# Side-chain recognition between a minibinder and a NifU family protein

The target is a NifU family protein from Pseudonocardiales.

Target sequence: MAESLDPQAVADKIDGLLDDIGRHSDPAVHAAAGELVRLLMEFYGAGLQQIVTIVQAGSGDTMVHRLAADPTVAGLLALHDLHPVDMQTRIEHAFSAARRKLGSHSDDVELLGVDEEGVVSVRVSGSGCGVATVRDVVQKTLFEAAPEMAGVEFEDAPAGPPLMQIGMRPSARAPQ

Starting binder sequence: SELDEMEAALEEMAAQGNEEAARLLRALRAFKERLRQGGYGFYLFRIMAKITPRFDDVIAKAKQ

Computed backbone of the complex, before any changes:
């Protein structure tokens, strides 16, 4: 059975069509096609905004959270800045999920933060062929949870963690 | 392309010490890398809608 919708595959096809138009058509046609896509997104986004407003007026945020439980609806809400959970919180939860997928590599990654521009910084420890796989898992998991982020920046890690992980005592004496 | 022109303008301004341009340049580069790894064309319009006003504001402030 073919899948009914893959939002990333649809996005790729739209981008490819716009690129094809840009290479093979009058610049005015390319601009018109881009404008058409932008207007359709804004039109449906305005409708989605009103749906969320009506639901919130009737049920508060509880029903909006139930709508966001559906992956397709969650992506549309996030795309239009209507998701009930803020982007940073979604990224934090998705990062935890990505670490679980990484199994034995879960300690090789660290979420450093999300800046105000929407750049997510991730540190990856180690070397060799496993690093690319780790980066891939992290990127895909974060993109699915927060498609509106600007992107992910990977930083090279220093050797080993700070001494606190090797220390004898829990963090009872160290502020953290 | 338009992204390349935006990047060049931000690079010049960041080299002159404009901190907001430097922060936006970092975001633009992360976005360009995202595009290289896989197409997100549909989401691209929404992300660009957030970046473009920030870019225009930075340019306008530099002309003051």

All structures and binding outcomes described here are computed rather than measured.

## 1. Y40E, F45Y and I47V

With Y40E, F45Y and I47V, the binder is expected to bind more tightly than the starting design. Its Val47 settles against target Glu148, which isoleucine only grazes. The other edits shed contacts: Glu40, in a loop, gives up tyrosine's packing against target Gln8 and Phe143, while Tyr45 keeps target Leu18 and Gly34 but leaves Val37 and Met41. Binder Tyr43 also gains target Ala11. The new packing may outweigh the losses, although no edit is isolated. This variant becomes the current lead.

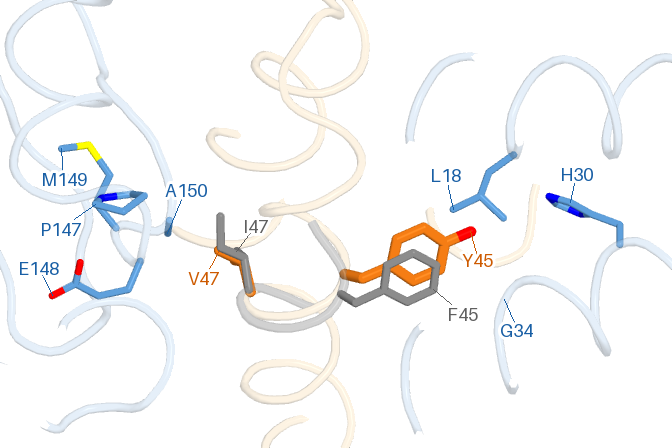
F45Y and I47V near target Leu18, Gly34 and Glu148, with old side chains gray, new ones orange and target residues blue. Dashes in these pictures mark polar contacts in a single prediction; only those that persist from model to model count as bonds in the text.

## 2. F42Y, Y45G and R46P

The F42Y, Y45G, R46P variant is predicted to lose affinity. In the current lead, binder Phe42 lies on a nonpolar patch of target Ala11, Ile14, Val37 and Met41. Here the binder shifts, and its Tyr42 meets target Gln8 instead. Gly45 trades side-chain packing for a backbone hydrogen bond to target Asp15, and Pro46 loses arginine's bond to the backbone of target Leu79. Glycine and proline may also destabilize the binder's third helix.

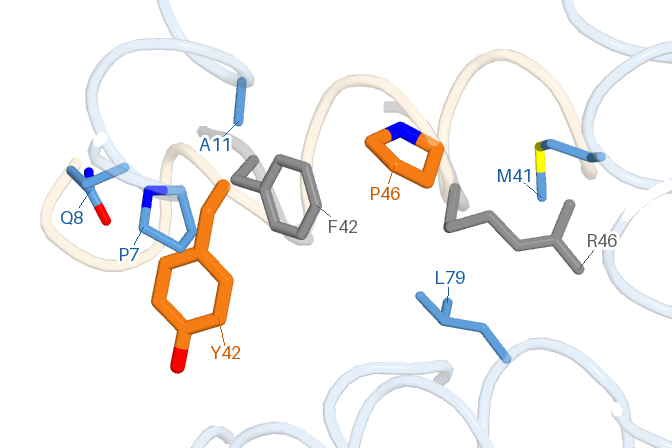
F42Y and R46P near target Gln8, Met41 and Leu79, with the old binder laid onto the new pose.

## 3. E12D, A27W and R54K

For E12D, A27W and R54K, the computed classification is affinity-reducing. Binder Trp27 extends alanine's contact with target Glu117 to Val119 and Ala150 and hydrogen-bonds to the Glu117 backbone. Binder Lys54 keeps the salt bridge to that glutamate, and position 12 stays off the interface. Only the packing of binder Tyr43 against target Ala11 disappears, so the contacts do not readily explain the result.

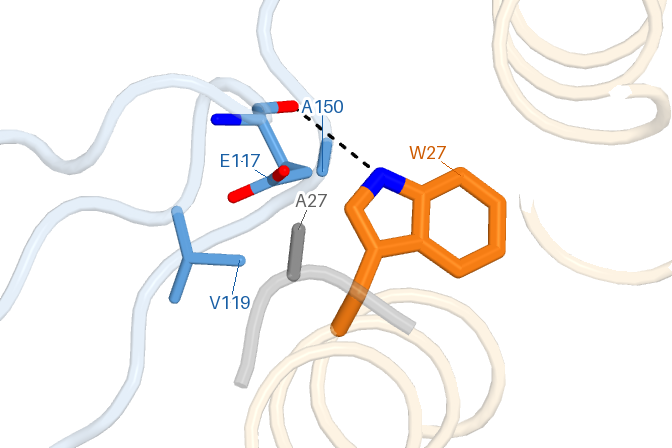
A27W beside target Glu117, Val119 and Ala150.

## 4. Q37Y, F42Y and R46L

With Q37Y, F42Y and R46L, binding is expected to weaken. Binder Tyr37 preserves the hydrogen bond to target Gln139, but Tyr42 loses target Ile14 and Val37, perhaps because a hydroxyl suits that nonpolar surface poorly. Binder Leu46 still rests against target Met41 and Leu79, yet its hydrocarbon side chain cannot donate arginine's hydrogen bond to the Leu79 backbone.

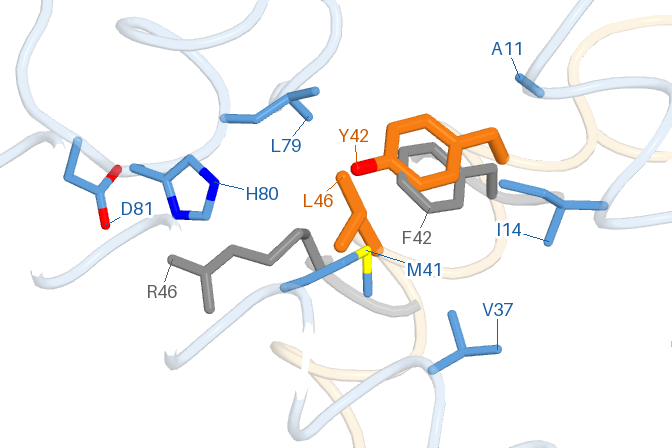
F42Y and R46L near target Ala11, Ile14, Met41 and Leu79.

## 5. E12M, R26K and E40W

The E12M, R26K, E40W variant is predicted to lose affinity. Binder Arg26 forms salt bridges with target Asp115 and Glu153 and a hydrogen bond to Ser121. Of these bonds, lysine retains only the Glu153 bridge, plausibly because its amine cannot span the partners that a broad guanidinium group reaches. Trp40 gains packing against target Gln8 and Phe143, while binder Tyr43 loses target Pro147. Binder Met12 makes no lasting contact.

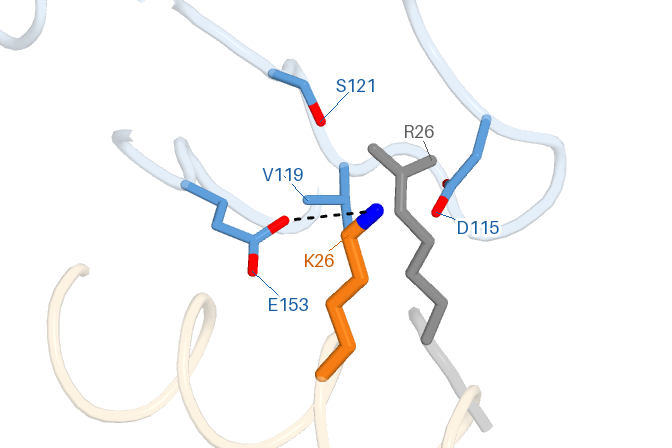
R26K among target Asp115, Val119, Ser121 and Glu153.

## 6. A27G, Q37R and R46E

The combination of A27G, Q37R and R46E is computed to be strongly affinity-reducing. No reliable bound arrangement emerges, so any explanation rests on earlier contacts. Glu46 would put negative charge near target Asp81 and remove the hydrogen-bond donor to Leu79. Gly27 removes the methyl group that meets target Glu117, and Arg37 may disturb the bond to target Gln139.

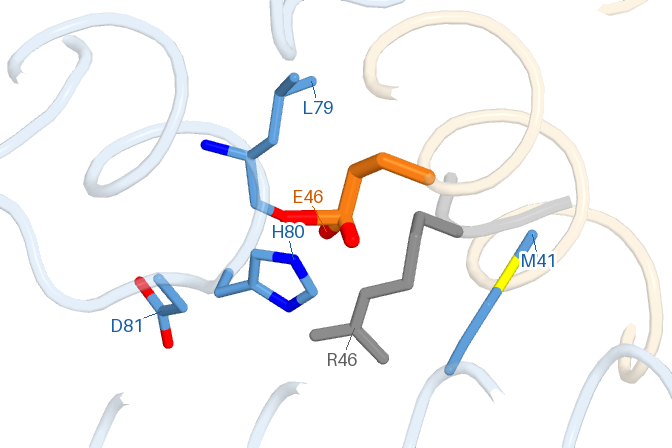
R46E near target Met41, Leu79, His80 and Asp81.

## 7. A30F and Q37S

With A30F and Q37S, the binder is expected to bind less tightly. Phe30 keeps alanine's contacts with target Val119 and Gly151 and spreads onto Ala150, Val152 and Glu153. However, the short Ser37 no longer reaches target Gln139, binder Arg26 loses its bond to target Ser121, and binder Phe42 leaves target Val37. The added packing apparently fails to repay these losses.

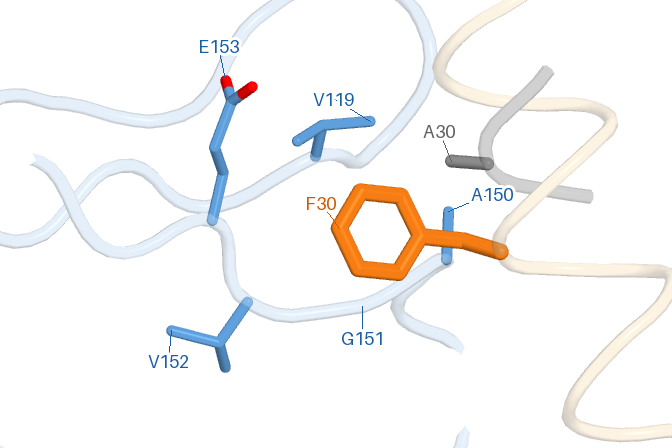
A30F against target Val119, Gly151 and Glu153.

## 8. A15R, R26A and F42Y

The A15R, R26A, F42Y variant is predicted to lose much of its affinity, and its placement on the target is uncertain. Ala26 cannot reproduce arginine's network with target Asp115, Ser121 and Glu153, and Tyr42 again brings a hydroxyl to the nonpolar patch. Both are plausible causes, whereas binder position 15 has no steady partner to lose.

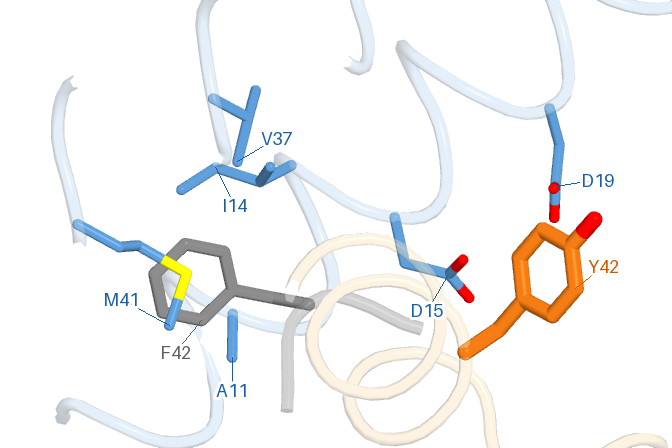
F42Y near target Ala11, Ile14, Val37 and Met41, with the variant laid onto the earlier design's pose.

## 9. F31L, Q37R and F42M

For F31L, Q37R and F42M, the predicted effect is affinity-reducing. Binder Leu31 makes firmer contact with target Ala150, but Arg37 merely brushes target Gln139, without glutamine's hydrogen bond. Flexible Met42 keeps target Ala11 and Met41 while losing Ile14 and Val37, which suggests that nonpolar character alone does not ensure a fit.

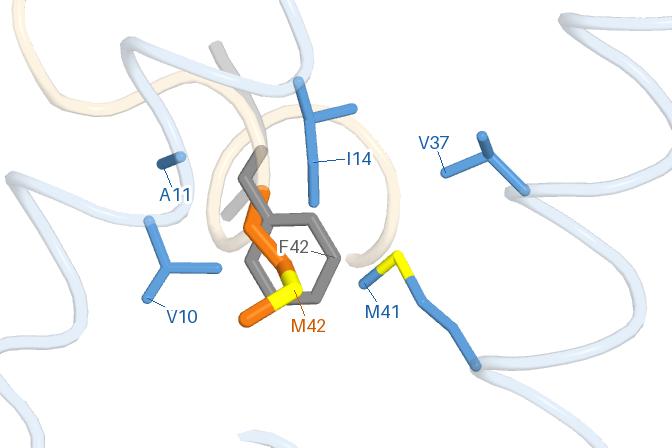
F42M beside target Ala11, Ile14, Val37 and Met41.

## 10. G41T and F42I

With G41T and F42I, the binder is expected to bind about as tightly as the current lead. Thr41 leans on target Asp15 where glycine offers a backbone hydrogen bond, and Ile42 exchanges phenylalanine's patch for target Leu79. Binder Tyr43 gains a bond to the backbone of target Gly75 but loses Ala11, and binder Tyr45 leaves target Gly34. Gains and losses seem to cancel, and the current lead stays.

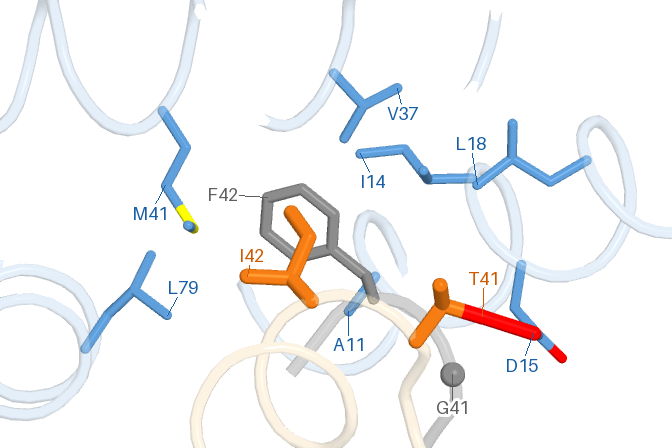
G41T and F42I near target Ile14, Asp15, Met41 and Leu79.

## 11. F31Y and Q37M

The F31Y, Q37M variant is predicted to lose affinity. Binder Tyr31, like phenylalanine, only skims target Ala150. Met37 touches target Gln139 but lacks the amide that hydrogen-bonds to it. Binder Phe42, Tyr43 and Tyr45 also lose some packing, so the cost may extend beyond the missing bond.

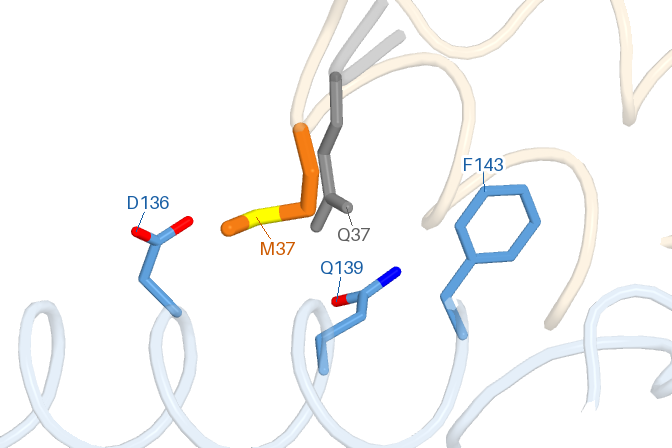
Q37M near target Asp136, Gln139 and Phe143.

## 12. F31D, Q37M and V47A

Together, F31D, Q37M and V47A are computed to be strongly affinity-reducing, and the complex cannot be modelled with confidence. Met37 again removes the amide that pairs with target Gln139, and Ala47 shortens the side chain resting on target Glu148. Binder Phe31 hardly meets the target, so a charge there may instead disturb the binder's own packing.

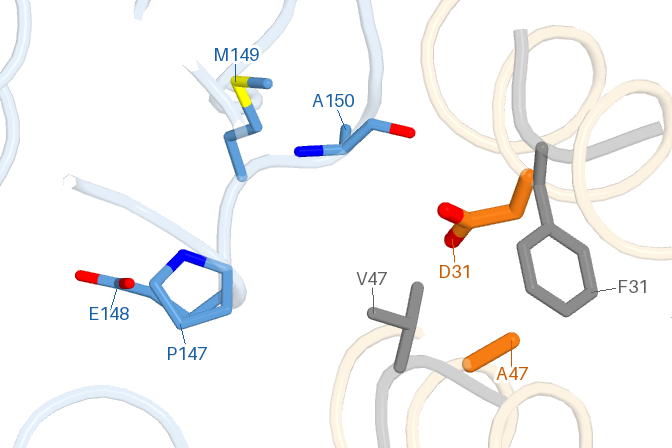
V47A and F31D near target Pro147, Glu148, Met149 and Ala150.

## 13. A14V, G41T and Y43A

With A14V, G41T and Y43A, tighter binding is expected. Where glycine offers only its backbone, Thr41 adds a hydroxyl and a methyl group. It packs against target Asp15 and hydrogen-bonds to that side chain and to the backbones of target Ala11 and Asp15. Ala43 retains target Pro147 but gives up Gln8, Ala11 and Leu79, and binder Phe42 also loses Ala11. Binder Val14 lies off the interface.

Thr41 lacks these bonds in variant 10, so a smaller residue at binder position 43 may help it settle, although the edits are not separated. This variant becomes the current lead.

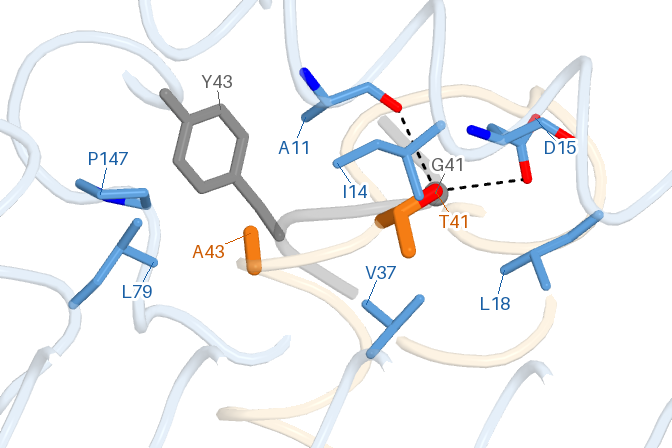
G41T and Y43A near target Ala11, Asp15, Leu79 and Pro147.

## 14. K32R, G38N and F42I

The K32R, G38N, F42I variant is predicted to suffer a large loss of affinity, with no dependable binding geometry. Of the replaced residues, only Phe42 steadily contacts the target, at Ile14, Val37 and Met41. Since variant 10 tolerates isoleucine there, contacts alone do not explain the loss. The binder's loop may need the backbone freedom of Gly38.

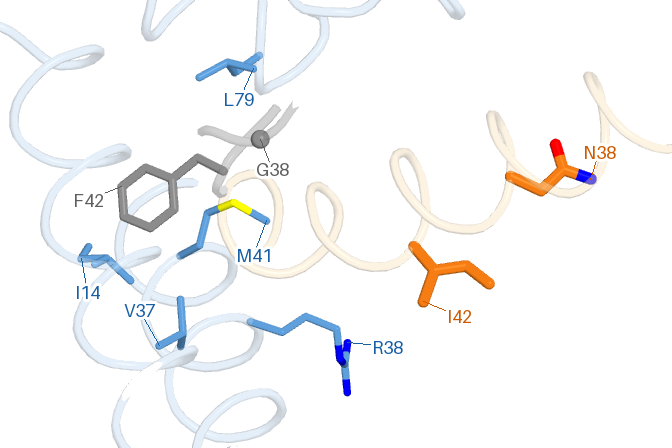
F42I and G38N near target Ile14, Arg38 and Met41, with the variant laid onto the earlier design's pose.

## 15. F42I and P53A

For F42I and P53A, the computed classification is affinity-enhancing. Ile42 keeps target Ile14 and Met41 and exchanges Val37 for Ala11, while binder Thr41 loses its bond to the Ala11 backbone. Binder position 53 has no steady target contact, but replacing proline with alanine may stabilize the third helix. Because F42I also appears in neutral and unfavorable variants, its effect cannot be read apart from its companions. Both edits join the current lead.

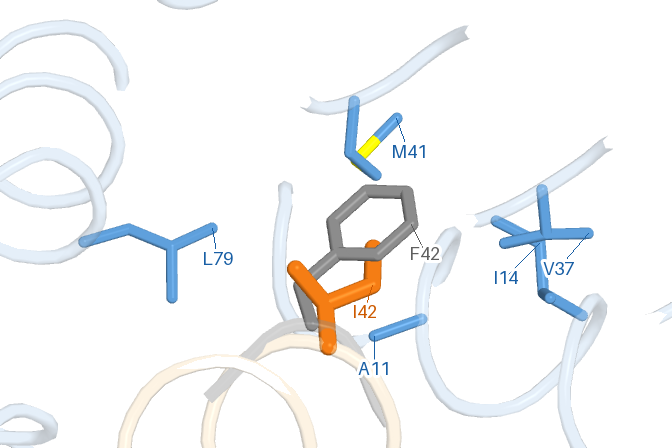
F42I among target Ala11, Ile14, Val37 and Met41.

## 16. R34G, I42M and Y45E

With R34G, I42M and Y45E, the binder is expected to bind far less tightly, and its position is unresolved. Gly34 removes an arginine that lies against target Phe143 and hydrogen-bonds to the backbones of Pro147 and Met149; it may also loosen the binder's second helix. Met42 alters the fit to the nonpolar patch, and Glu45 removes the ring resting on target Arg38. Any of these could contribute.

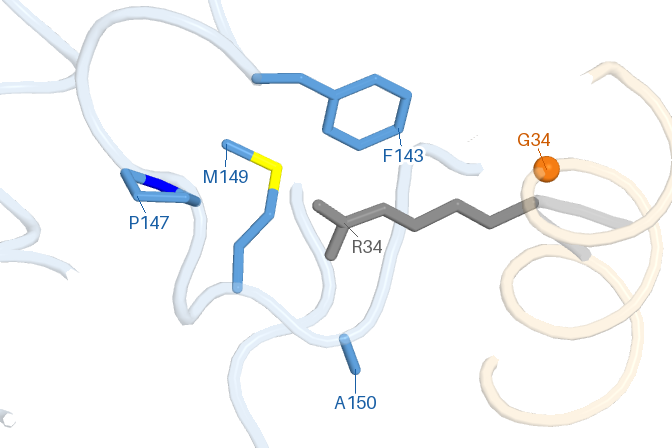
R34G near target Phe143, Pro147 and Met149, with the variant laid onto the earlier design's pose.

## 17. L24K, Y45W and R54A

The L24K, Y45W, R54A variant is predicted to lose affinity. Ala54 gives up the salt bridge to target Glu117, while Lys24 forms one where leucine scarcely makes contact. Trp45 meets target Val37 and Met41 in place of Arg38. The relocated bridge may be a poor substitute, or the larger ring a poorer fit; the contacts do not settle which.

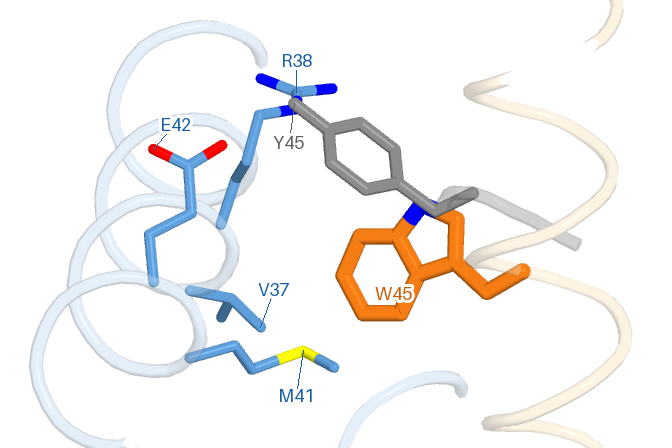
Y45W near target Val37, Arg38 and Met41.

## 18. M48E and V58I

The pair M48E and V58I is computed to be approximately affinity-neutral. Both positions lie in the binder's third helix and lack lasting target contacts before and after the edits, consistent with the negligible effect. Neither edit is carried forward.

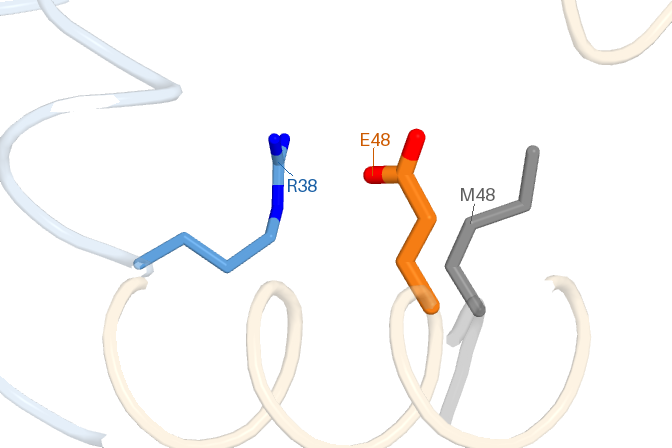
M48E shown with target Arg38.

## What the predictions favor

The best design overall is variant 15, which carries A14V, Y40E, G41T, F42I, Y43A, F45Y, I47V and P53A. It is predicted to bind far more tightly than the starting design, and its interface is modelled with confidence.

Final binder sequence: SELDEMEAALEEMVAQGNEEAARLLRALRAFKERLRQGGETIALYRVMAKITARFDDVIAKAKQ

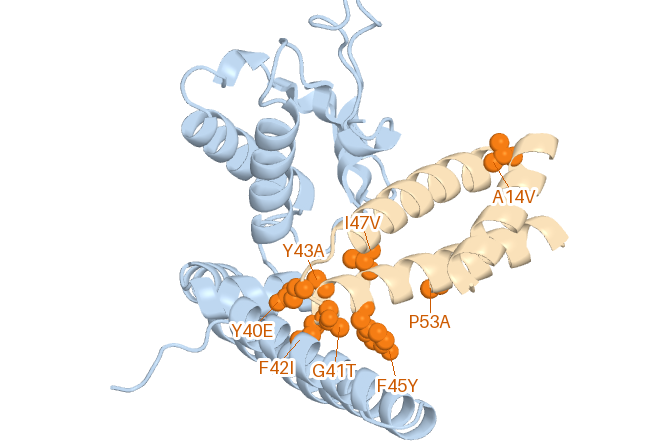
The final complex, with the target pale blue, the binder pale orange and side chains that differ from the start as orange spheres.

On the binder's second helix, the predictions favor specific polar side chains: Arg26 for target Asp115, Ser121 and Glu153; Arg34 for target Phe143 and the backbones of Pro147 and Met149; and Gln37 for target Gln139. Alanine suffices at binder positions 27 and 30, where variants with aromatic rings add contacts yet fare worse.

On the third helix, they favor hydrogen-bonding Thr41 at target Asp15, nonpolar Ile42 against target Ala11, Ile14 and Met41, and a small residue at binder position 43. Binder Tyr45 and Val47 supply packing against target Arg38 and Glu148, respectively. Positive side chains complete the interface: binder Arg46 bonds to the backbone of target Leu79, while binder Lys50 and Arg54 pair with target Asp81 and Glu117.

Since every variant combines edits, these preferences are inferences. The predictions weigh against replacing binder Arg26, Arg34, Gln37 or Arg46, placing tyrosine or methionine at position 42, and introducing glycine or proline into the binding helices.